A methionine gives this site its character: a flexible, greasy side chain on a helix whose exposed face is otherwise largely glutamate, glutamine and asparagine. The target is a Fic family protein from a candidate division NC10 bacterium, and the binder is a nanobody, a single antibody domain with three variable loops (CDR1 to CDR3). Both chains are numbered sequentially as shown, not by an antibody scheme.

Target sequence: MNEYTLYKEYRIHTAQLRSALWVSTIVRAGERTAMTNDSLTPAVTRVPGEYLAEVEALQAAMQYINHLDGTH

Starting binder: QVQLQESGGGLVQAGGSLRLSCAASGSIASYYSPGWYRQAPGKQREFVAISHFGDTAYAGSVKGRFTISRDNAKNTVYLQMNSLEPEDTAVYYCNVYRPGVNYWGQGTQVTVSA

Predicted starting complex, target first:
Amino acid sequence: MNEYTLYKEYRIHTAQLRSALWVSTIVRAGERTAMTNDSLTPAVTRVPGEYLAEVEALQAAMQYINHLDGTH
Amino acid sequence: QVQLQESGGGLVQAGGSLRLSCAASGSIASYYSPGWYRQAPGKQREFVAISHFGDTAYAGSVKGRFTISRDNAKNTVYLQMNSLEPEDTAVYYCNVYRPGVNYWGQGTQVTVSA
């Protein structure tokens, strides 16, 4: 069961790949996912990078979100 | 090397509050990202809260009820837990992380009775 993390206006999900590396994805809080509606905009964004620990993938997502605030 | 010691756990009735503390024996200043995790019997350890360079993030299940904070003068990280529910029952672990360094405390039991 995936838990999510709330950060600013986003939900962050982490997942471990078969390689044992960790990744994260983000979706704007309150937006529908692609599974629930074929919206005109993508619901989920993959944060770049793969990490040895879950906390690193979480931190990368937070930094990615902070960058979005600074540029659009 | 950093040693972490959690305290403040215990038995509390649903709707109650607890404040967990995590005291570090070494410097964990701005180079560490303190966080809290929890593990209930038979379940995987799950993320609760993190403080990363002044930004905070929370698991969805605890947002609005739990608050992470820190006192740099005391080298201590806190988790204020309000509106506790039986589902919050778990061993709570303090964690500090930076690349190459991942330290965990021994845990403190929190039990929330109906």

The methionine is the target's Met62. In the starting model, the binder's Ile50, His52 and Ala57, all in CDR2, pack against it. Around them, Ser33 in CDR1 hydrogen-bonds to the target's Gln59, Asp55 in CDR2 to Tyr7 and Asn66, and Tyr97 in CDR3 to Glu56. The structures and the binding effects alike come from computation, not from measurement.

Each round tests substitutions on the current lead, which at first is the starting binder.

Round 1: A57N and Y58W

Both substitutions are in CDR2. Ala57 packs on the target's Tyr7 and Met62, while Tyr58 forms a backbone-to-backbone hydrogen bond with Leu6. Consequence of A57N with Y58W: weakened predicted binding, so the starting binder remains the lead. The variant's pose is too uncertain for new contacts to be read. One plausible factor is that asparagine puts a polar group where a small nonpolar one met Met62.

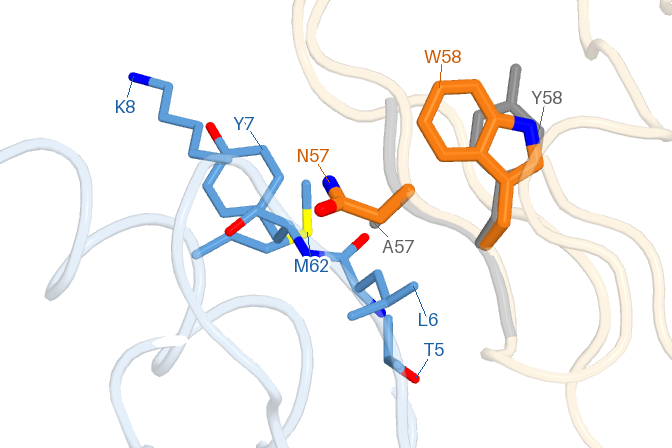
A57N and Y58W, laid onto the earlier design's pose, near target residues Thr5, Leu6, Tyr7, Lys8 and Met62, with old side chains gray, new ones orange and the target's blue. The close-ups each come from a single predicted structure, whose polar contacts are dashed; the discussion ignores those that don't recur across predictions.

Round 2: S33H, A59Y and Y97H

Ser33 hydrogen-bonds to the target's Gln59. Ala59, in CDR2, only grazes Tyr4 and Thr5. Tyr97 packs on Val55, Glu56 and Gln59 and hydrogen-bonds to Glu56. It is S33H, A59Y and Y97H together that are being evaluated, and the resulting binder is predicted to be looser than the current lead, which stays in place. No dependable pose emerges. Histidine is smaller and more polar than tyrosine, so position 97 may lose some of its packing, though any of the three could be responsible.

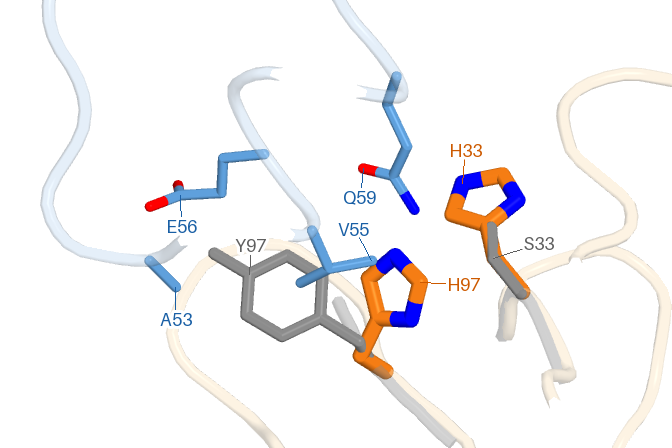
S33H and Y97H, laid onto the earlier design's pose, near target residues Ala53, Val55, Glu56 and Gln59.

Round 3: H52F, F53Q and N102E

His52 packs on the target's Gln59 and Met62 and hydrogen-bonds to Gln63. Its CDR2 neighbor Phe53 and Asn102 in CDR3 have no steady contact with the target. As long as H52F, F53Q and N102E are included, the binder is expected to outbind the current lead, and all three are carried forward. Phe52 now packs on Gln59, Met62 and Gln63, and Gln53 hydrogen-bonds to Gln63. Tyr97 also gains packing on Ala53, while Glu102 has no steady contact. A likely reason is a division of labor: a nonpolar ring for the methionine, an amide for the glutamine.

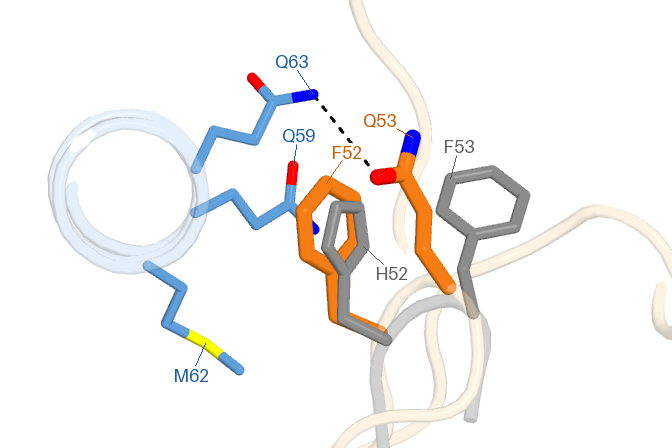
H52F and F53Q near target residues Gln59, Met62 and Gln63.

Round 4: F52Y, Q53G and P99R

Phe52 packs on the target's Gln59, Met62 and Gln63, Gln53 hydrogen-bonds to Gln63, and Pro99 in CDR3 lightly touches Glu56. Consequence of F52Y, Q53G and P99R: greatly weakened predicted binding, and the lead is unchanged. The model offers no trustworthy new contacts. Glycine has no side chain with which to replace glutamine's hydrogen bond, which may be part of the loss.

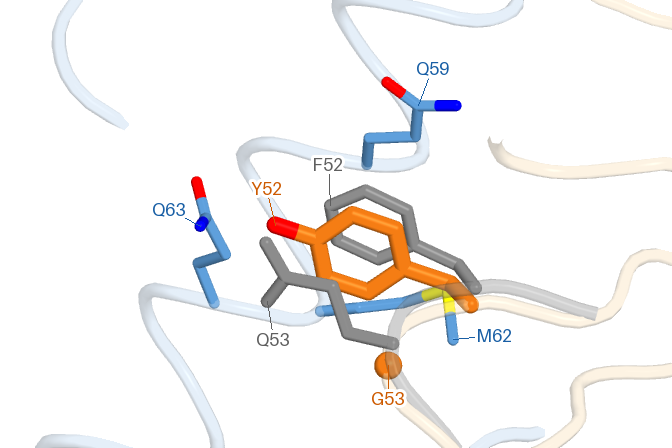
F52Y and Q53G, laid onto the earlier design's pose, near target residues Gln59, Met62 and Gln63.

Round 5: F52Y and A57D

Phe52 lies over the target's Gln59, Met62 and Gln63, and Ala57 packs on Tyr7 and Met62. It is F52Y with A57D that is being evaluated, and the resulting binder is predicted to be far looser than the current lead, which is kept. The new contacts cannot be read with confidence. Aspartate brings a charge to a place where alanine met the nonpolar methionine, a likely cost, but the two effects are not separated.

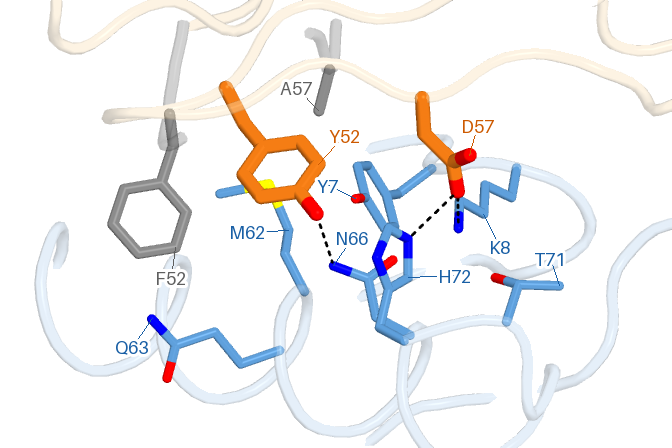
F52Y and A57D near target residues Tyr7, Lys8, Met62, Gln63, Asn66, Thr71 and His72.

Round 6: I50V and F52Y

Ile50 packs on the target's Leu58 and Met62, beside Phe52 on Gln59, Met62 and Gln63. As long as I50V and F52Y are included, the binder is expected to underperform the current lead by a wide margin, and neither is kept. Again the modelled pose is unreliable. Valine is slightly smaller than isoleucine and may fill the space against Leu58 and Met62 less well.

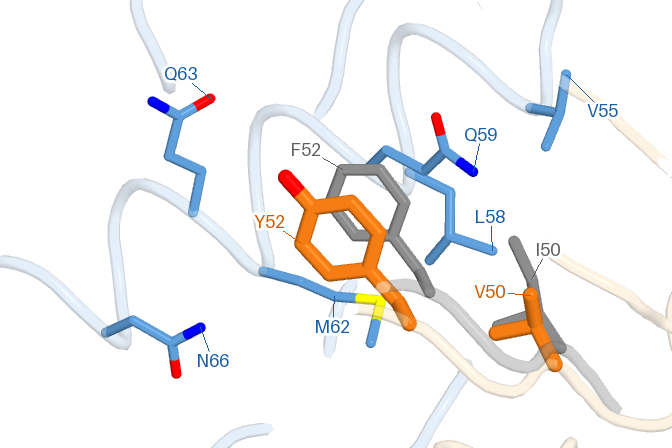
I50V and F52Y near target residues Val55, Leu58, Gln59, Met62, Gln63 and Asn66.

Round 7: S33Y and D55L

Ser33 hydrogen-bonds to the target's Gln59. Asp55 hydrogen-bonds to Tyr7 and Asn66 and also packs on Tyr7. Consequence of S33Y with D55L: greatly weakened predicted binding, leaving the lead as it was. The replacement contacts are not resolved. Leucine's side chain cannot hydrogen-bond, so the links to Tyr7 and Asn66 are probably lost.

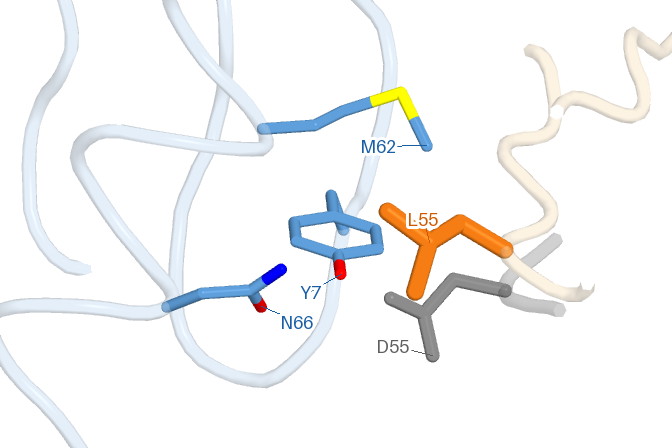
D55L near target residues Tyr7, Met62 and Asn66.

Round 8: S33V, I50L and A59N

Ser33 holds its hydrogen bond to the target's Gln59, Ile50 packs on Leu58 and Met62, and Ala59 grazes Tyr4 and Thr5. It is S33V, I50L and A59N that are being evaluated, and the resulting binder is predicted to be much looser than the current lead, which stands. The pose is again in doubt. Valine is close to serine in size but cannot hydrogen-bond through its side chain, which may explain part of the drop.

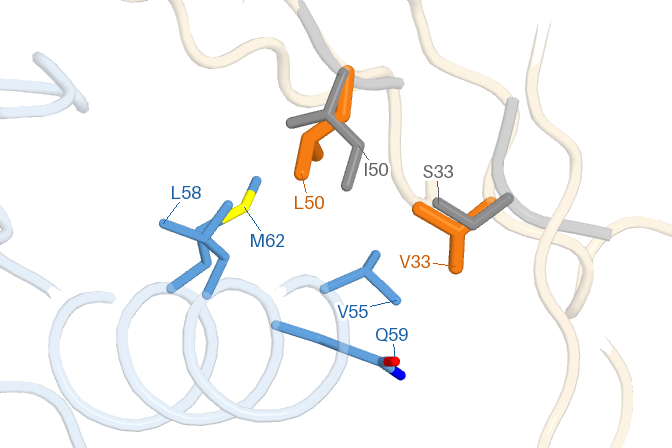
S33V and I50L near target residues Val55, Leu58, Gln59 and Met62.

Round 9: F52Y and Q53G

This is the pair from round 4 without the change at Pro99. Phe52 packs on the target's Gln59, Met62 and Gln63, and Gln53 hydrogen-bonds to Gln63. As long as F52Y and Q53G are included, the binder is expected to fall far short of the current lead, so both are dropped. No firm contacts can be assigned. The arginine of round 4 is therefore not needed for a large predicted loss; giving up glutamine's side chain may contribute to it.

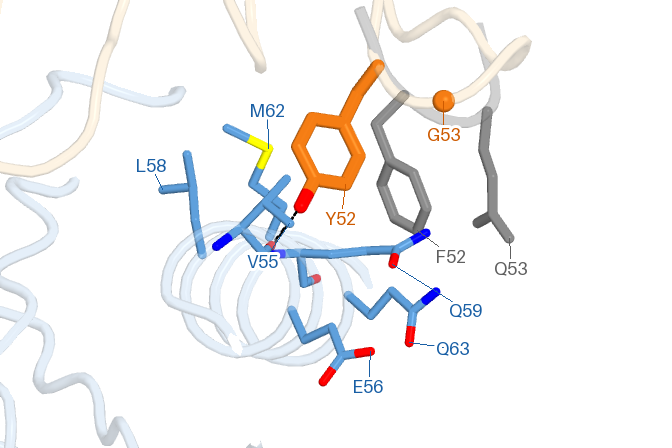
F52Y and Q53G near target residues Val55, Glu56, Leu58, Gln59, Met62 and Gln63.

Round 10: A29S and P34V

Ala29 and Pro34 are both in CDR1, and neither has a steady contact with the target. Consequence of A29S with P34V: strengthened predicted binding, and both join the lead. Ser29 and Val34 do not make steady contacts either. The visible change is elsewhere, as Tyr97 shifts its packing from the target's Ala53 to Gln59. That does not clearly explain the gain; an indirect effect on the shape of the loop is possible.

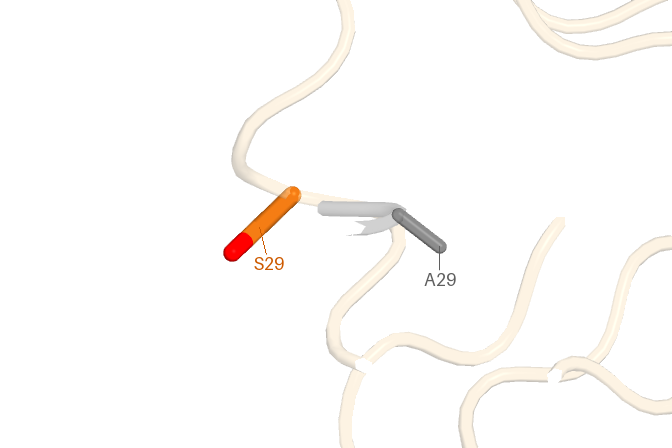
A29S, with the old binder laid onto the new pose and no target residue close enough to be drawn.

Round 11: Y32E and P99N

Tyr32 in CDR1 and Pro99 in CDR3 have no steady contact with the target in the current lead. It is Y32E with P99N that is being evaluated, and the resulting binder is predicted to be tighter than the current lead, so both are carried forward. Glu32 just reaches Gln59, Asn99 remains without steady contact, and Glu102 now packs on Val55. These are modest changes, and they leave the cause of the improvement open.

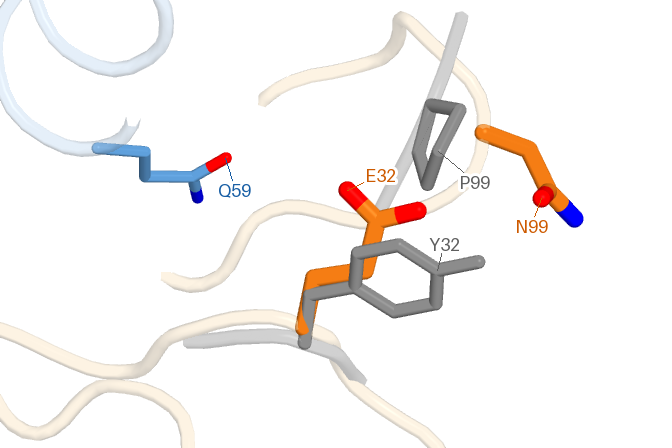
Y32E and P99N near target residue Gln59.

Round 12: T56V and A57Y

Thr56, in CDR2, brushes the target's Tyr7 and Met62, and Ala57 packs on the same two residues. As long as T56V and A57Y are included, the binder is expected to underperform the current lead badly, and the lead is retained. Here the contacts can be read. Val56 touches what Thr56 did, while Tyr57 spreads over Thr5, Leu6, Tyr7, Ile12, Leu58 and Met62 and hydrogen-bonds to the backbone of Ile12. Asp55 gains a salt bridge with Lys8, Tyr58 a backbone hydrogen bond to Thr5, and Lys63 packing on Thr5. The close approach of the binder's Glu46 to the target's Glu3, two like charges, also disappears. Yet Phe47 leaves Thr5 and Ile50 leaves Leu58. Tyrosine's bulk probably displaces its neighbors, and the added contacts do not make up for it in the prediction.

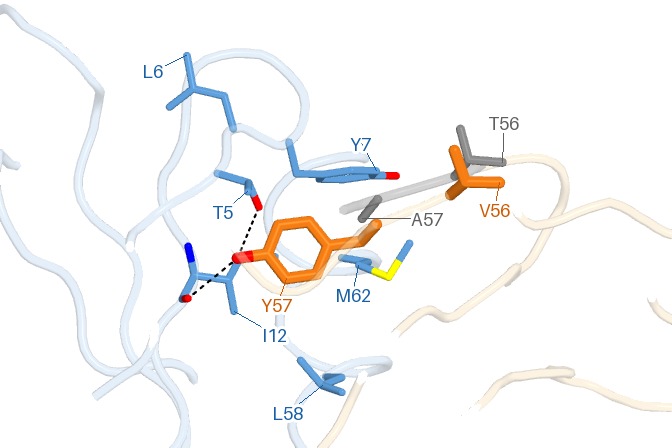
T56V and A57Y near target residues Thr5, Leu6, Tyr7, Ile12, Leu58 and Met62.

Round 13: I50A and Y97F

Ile50 packs on the target's Leu58 and Met62. Tyr97 packs on Val55, Glu56 and Gln59 and hydrogen-bonds to Glu56. Consequence of I50A with Y97F: greatly weakened predicted binding, with no change of lead. The variant's contacts are uncertain. Phenylalanine keeps the ring but lacks the hydroxyl, so the hydrogen bond to Glu56 cannot be kept; alanine's smaller size may cost packing as well.

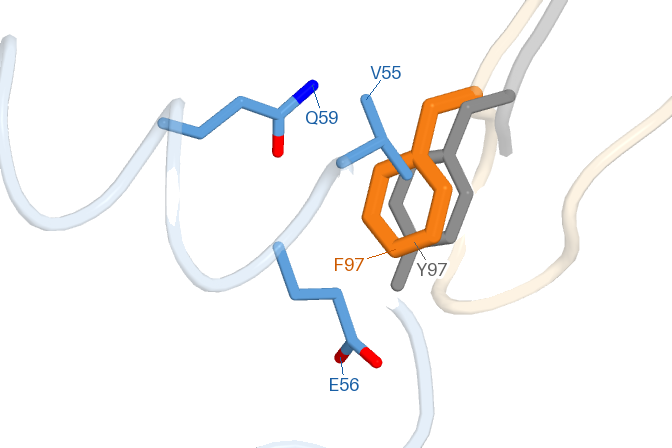
Y97F near target residues Val55, Glu56 and Gln59.

Round 14: F52Y and D55F

Phe52 packs on the target's Gln59, Met62 and Gln63, while Asp55 hydrogen-bonds to Tyr7 and Asn66 and packs on Tyr7. It is F52Y with D55F that is being evaluated, and the resulting binder is predicted to be far looser than the current lead, which holds its place. Tyr52 hydrogen-bonds to Gln63 and packs on Gln59 and Gln63, but no longer on Met62. Phe55 packs on Tyr7 and Asn66 without hydrogen bonds, and Tyr97 loses its packing on Gln59. Exchanging methionine contact and polar links for other packing seems a poor trade here.

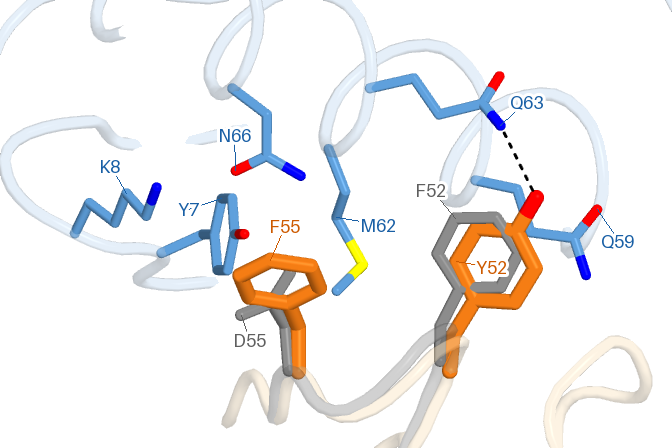
F52Y and D55F near target residues Tyr7, Lys8, Gln59, Met62, Gln63 and Asn66.

Round 15: E32N, S33W and I50T

Glu32 just reaches the target's Gln59, Ser33 hydrogen-bonds to it, and Ile50 packs on Leu58 and Met62. As long as E32N, S33W and I50T are included, the binder is expected to trail the current lead by a wide margin, and none is adopted. The pose cannot be relied on. Threonine is more polar than isoleucine and likely suits Leu58 and Met62 less, while tryptophan is far bulkier than serine.

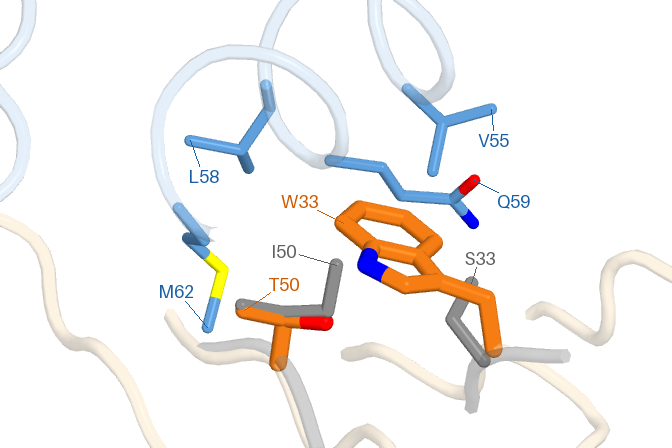
S33W and I50T, laid onto the earlier design's pose, near target residues Val55, Leu58, Gln59 and Met62.

Round 16: S33Y and A59E

Ser33 hydrogen-bonds to the target's Gln59, and Ala59 grazes Tyr4 and Thr5. Consequence of S33Y with A59E: greatly weakened predicted binding, and the lead stays. What the new side chains touch is unclear. Tyrosine can also hydrogen-bond, so its much larger size is the likelier problem at position 33.

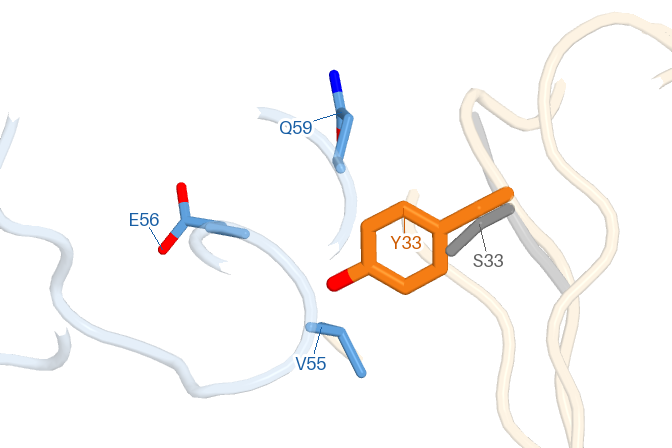
S33Y near target residues Val55, Glu56 and Gln59.

Round 17: F52I, Y58M and Y97K

Phe52 packs on the target's Gln59, Met62 and Gln63, Tyr58 pairs through its backbone with Leu6, and Tyr97 packs on Val55, Glu56 and Gln59 while hydrogen-bonding to Glu56. It is F52I, Y58M and Y97K that are being evaluated, and the resulting binder is predicted to be far looser than the current lead. No reliable contacts replace the old ones. Lysine's positive charge could suit Glu56, but both F52I and Y97K remove an aromatic ring, which may matter more.

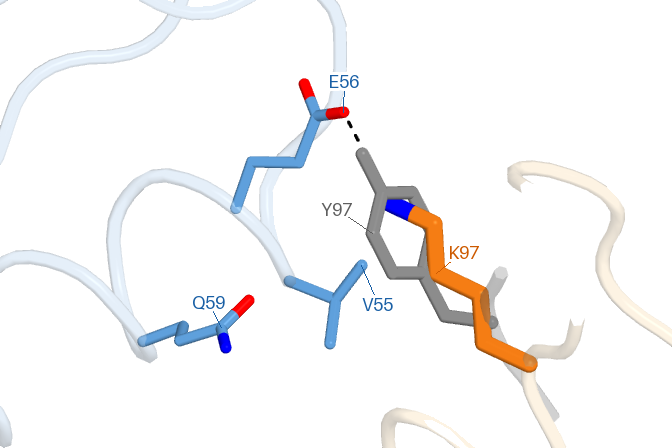
Y97K near target residues Val55, Glu56 and Gln59.

The overall best is therefore the binder from round 11, which carries A29S, Y32E, P34V, H52F, F53Q, P99N and N102E. It is predicted to bind far better than the starting design, through an interface modelled with moderate confidence.

Best binder: QVQLQESGGGLVQAGGSLRLSCAASGSISSYESVGWYRQAPGKQREFVAISFQGDTAYAGSVKGRFTISRDNAKNTVYLQMNSLEPEDTAVYYCNVYRNGVEYWGQGTQVTVSA

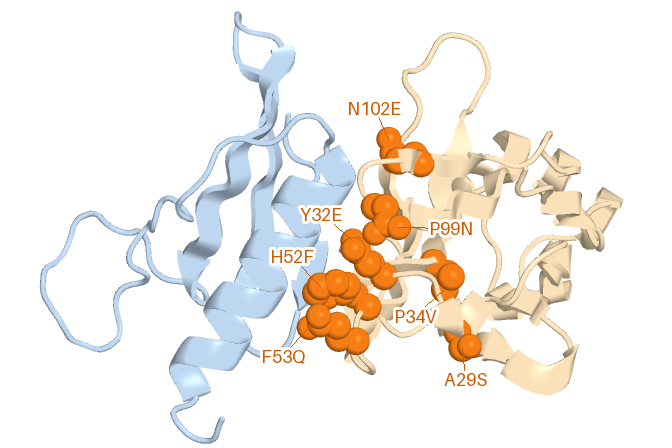
The whole complex, with the target pale blue, the binder pale orange and the side chains that differ from the start shown as orange spheres.

What this target wants from a binder

The predictions favor a nonpolar patch in CDR2 over the target's Met62, edged by precise polar contacts. Position 50 favors isoleucine: valine, leucine, alanine and threonine all appear in weaker predicted binders. Position 52 favors phenylalanine, with tyrosine and isoleucine faring badly in every combination. Position 57 favors a small, nonpolar alanine over asparagine, aspartate or tyrosine.

Around that patch, position 33 favors a side chain both small and able to hydrogen-bond to Gln59, as serine is. Position 53 appears to suit glutamine, facing Gln63. Position 55 favors aspartate, which reaches Tyr7 and Asn66. Position 97 favors tyrosine, whose ring and hydroxyl both seem useful beside Glu56.

What to avoid, on these predictions, is bulk at 33 or 57, polarity or lost volume at 50, and greasy replacements for Asp55. More contacts do not guarantee a better predicted binder, as A57Y with T56V shows. The changes at 29, 32, 34, 99 and 102 accompany predicted gains, but their contacts explain little.

All of this keeps some doubt, because every round combined substitutions and none was tested alone. The lessons at 33, 50, 52, 57 and 97 are the firmer ones, since they recur with different partners; those at 53 and 55 rest on fewer trials.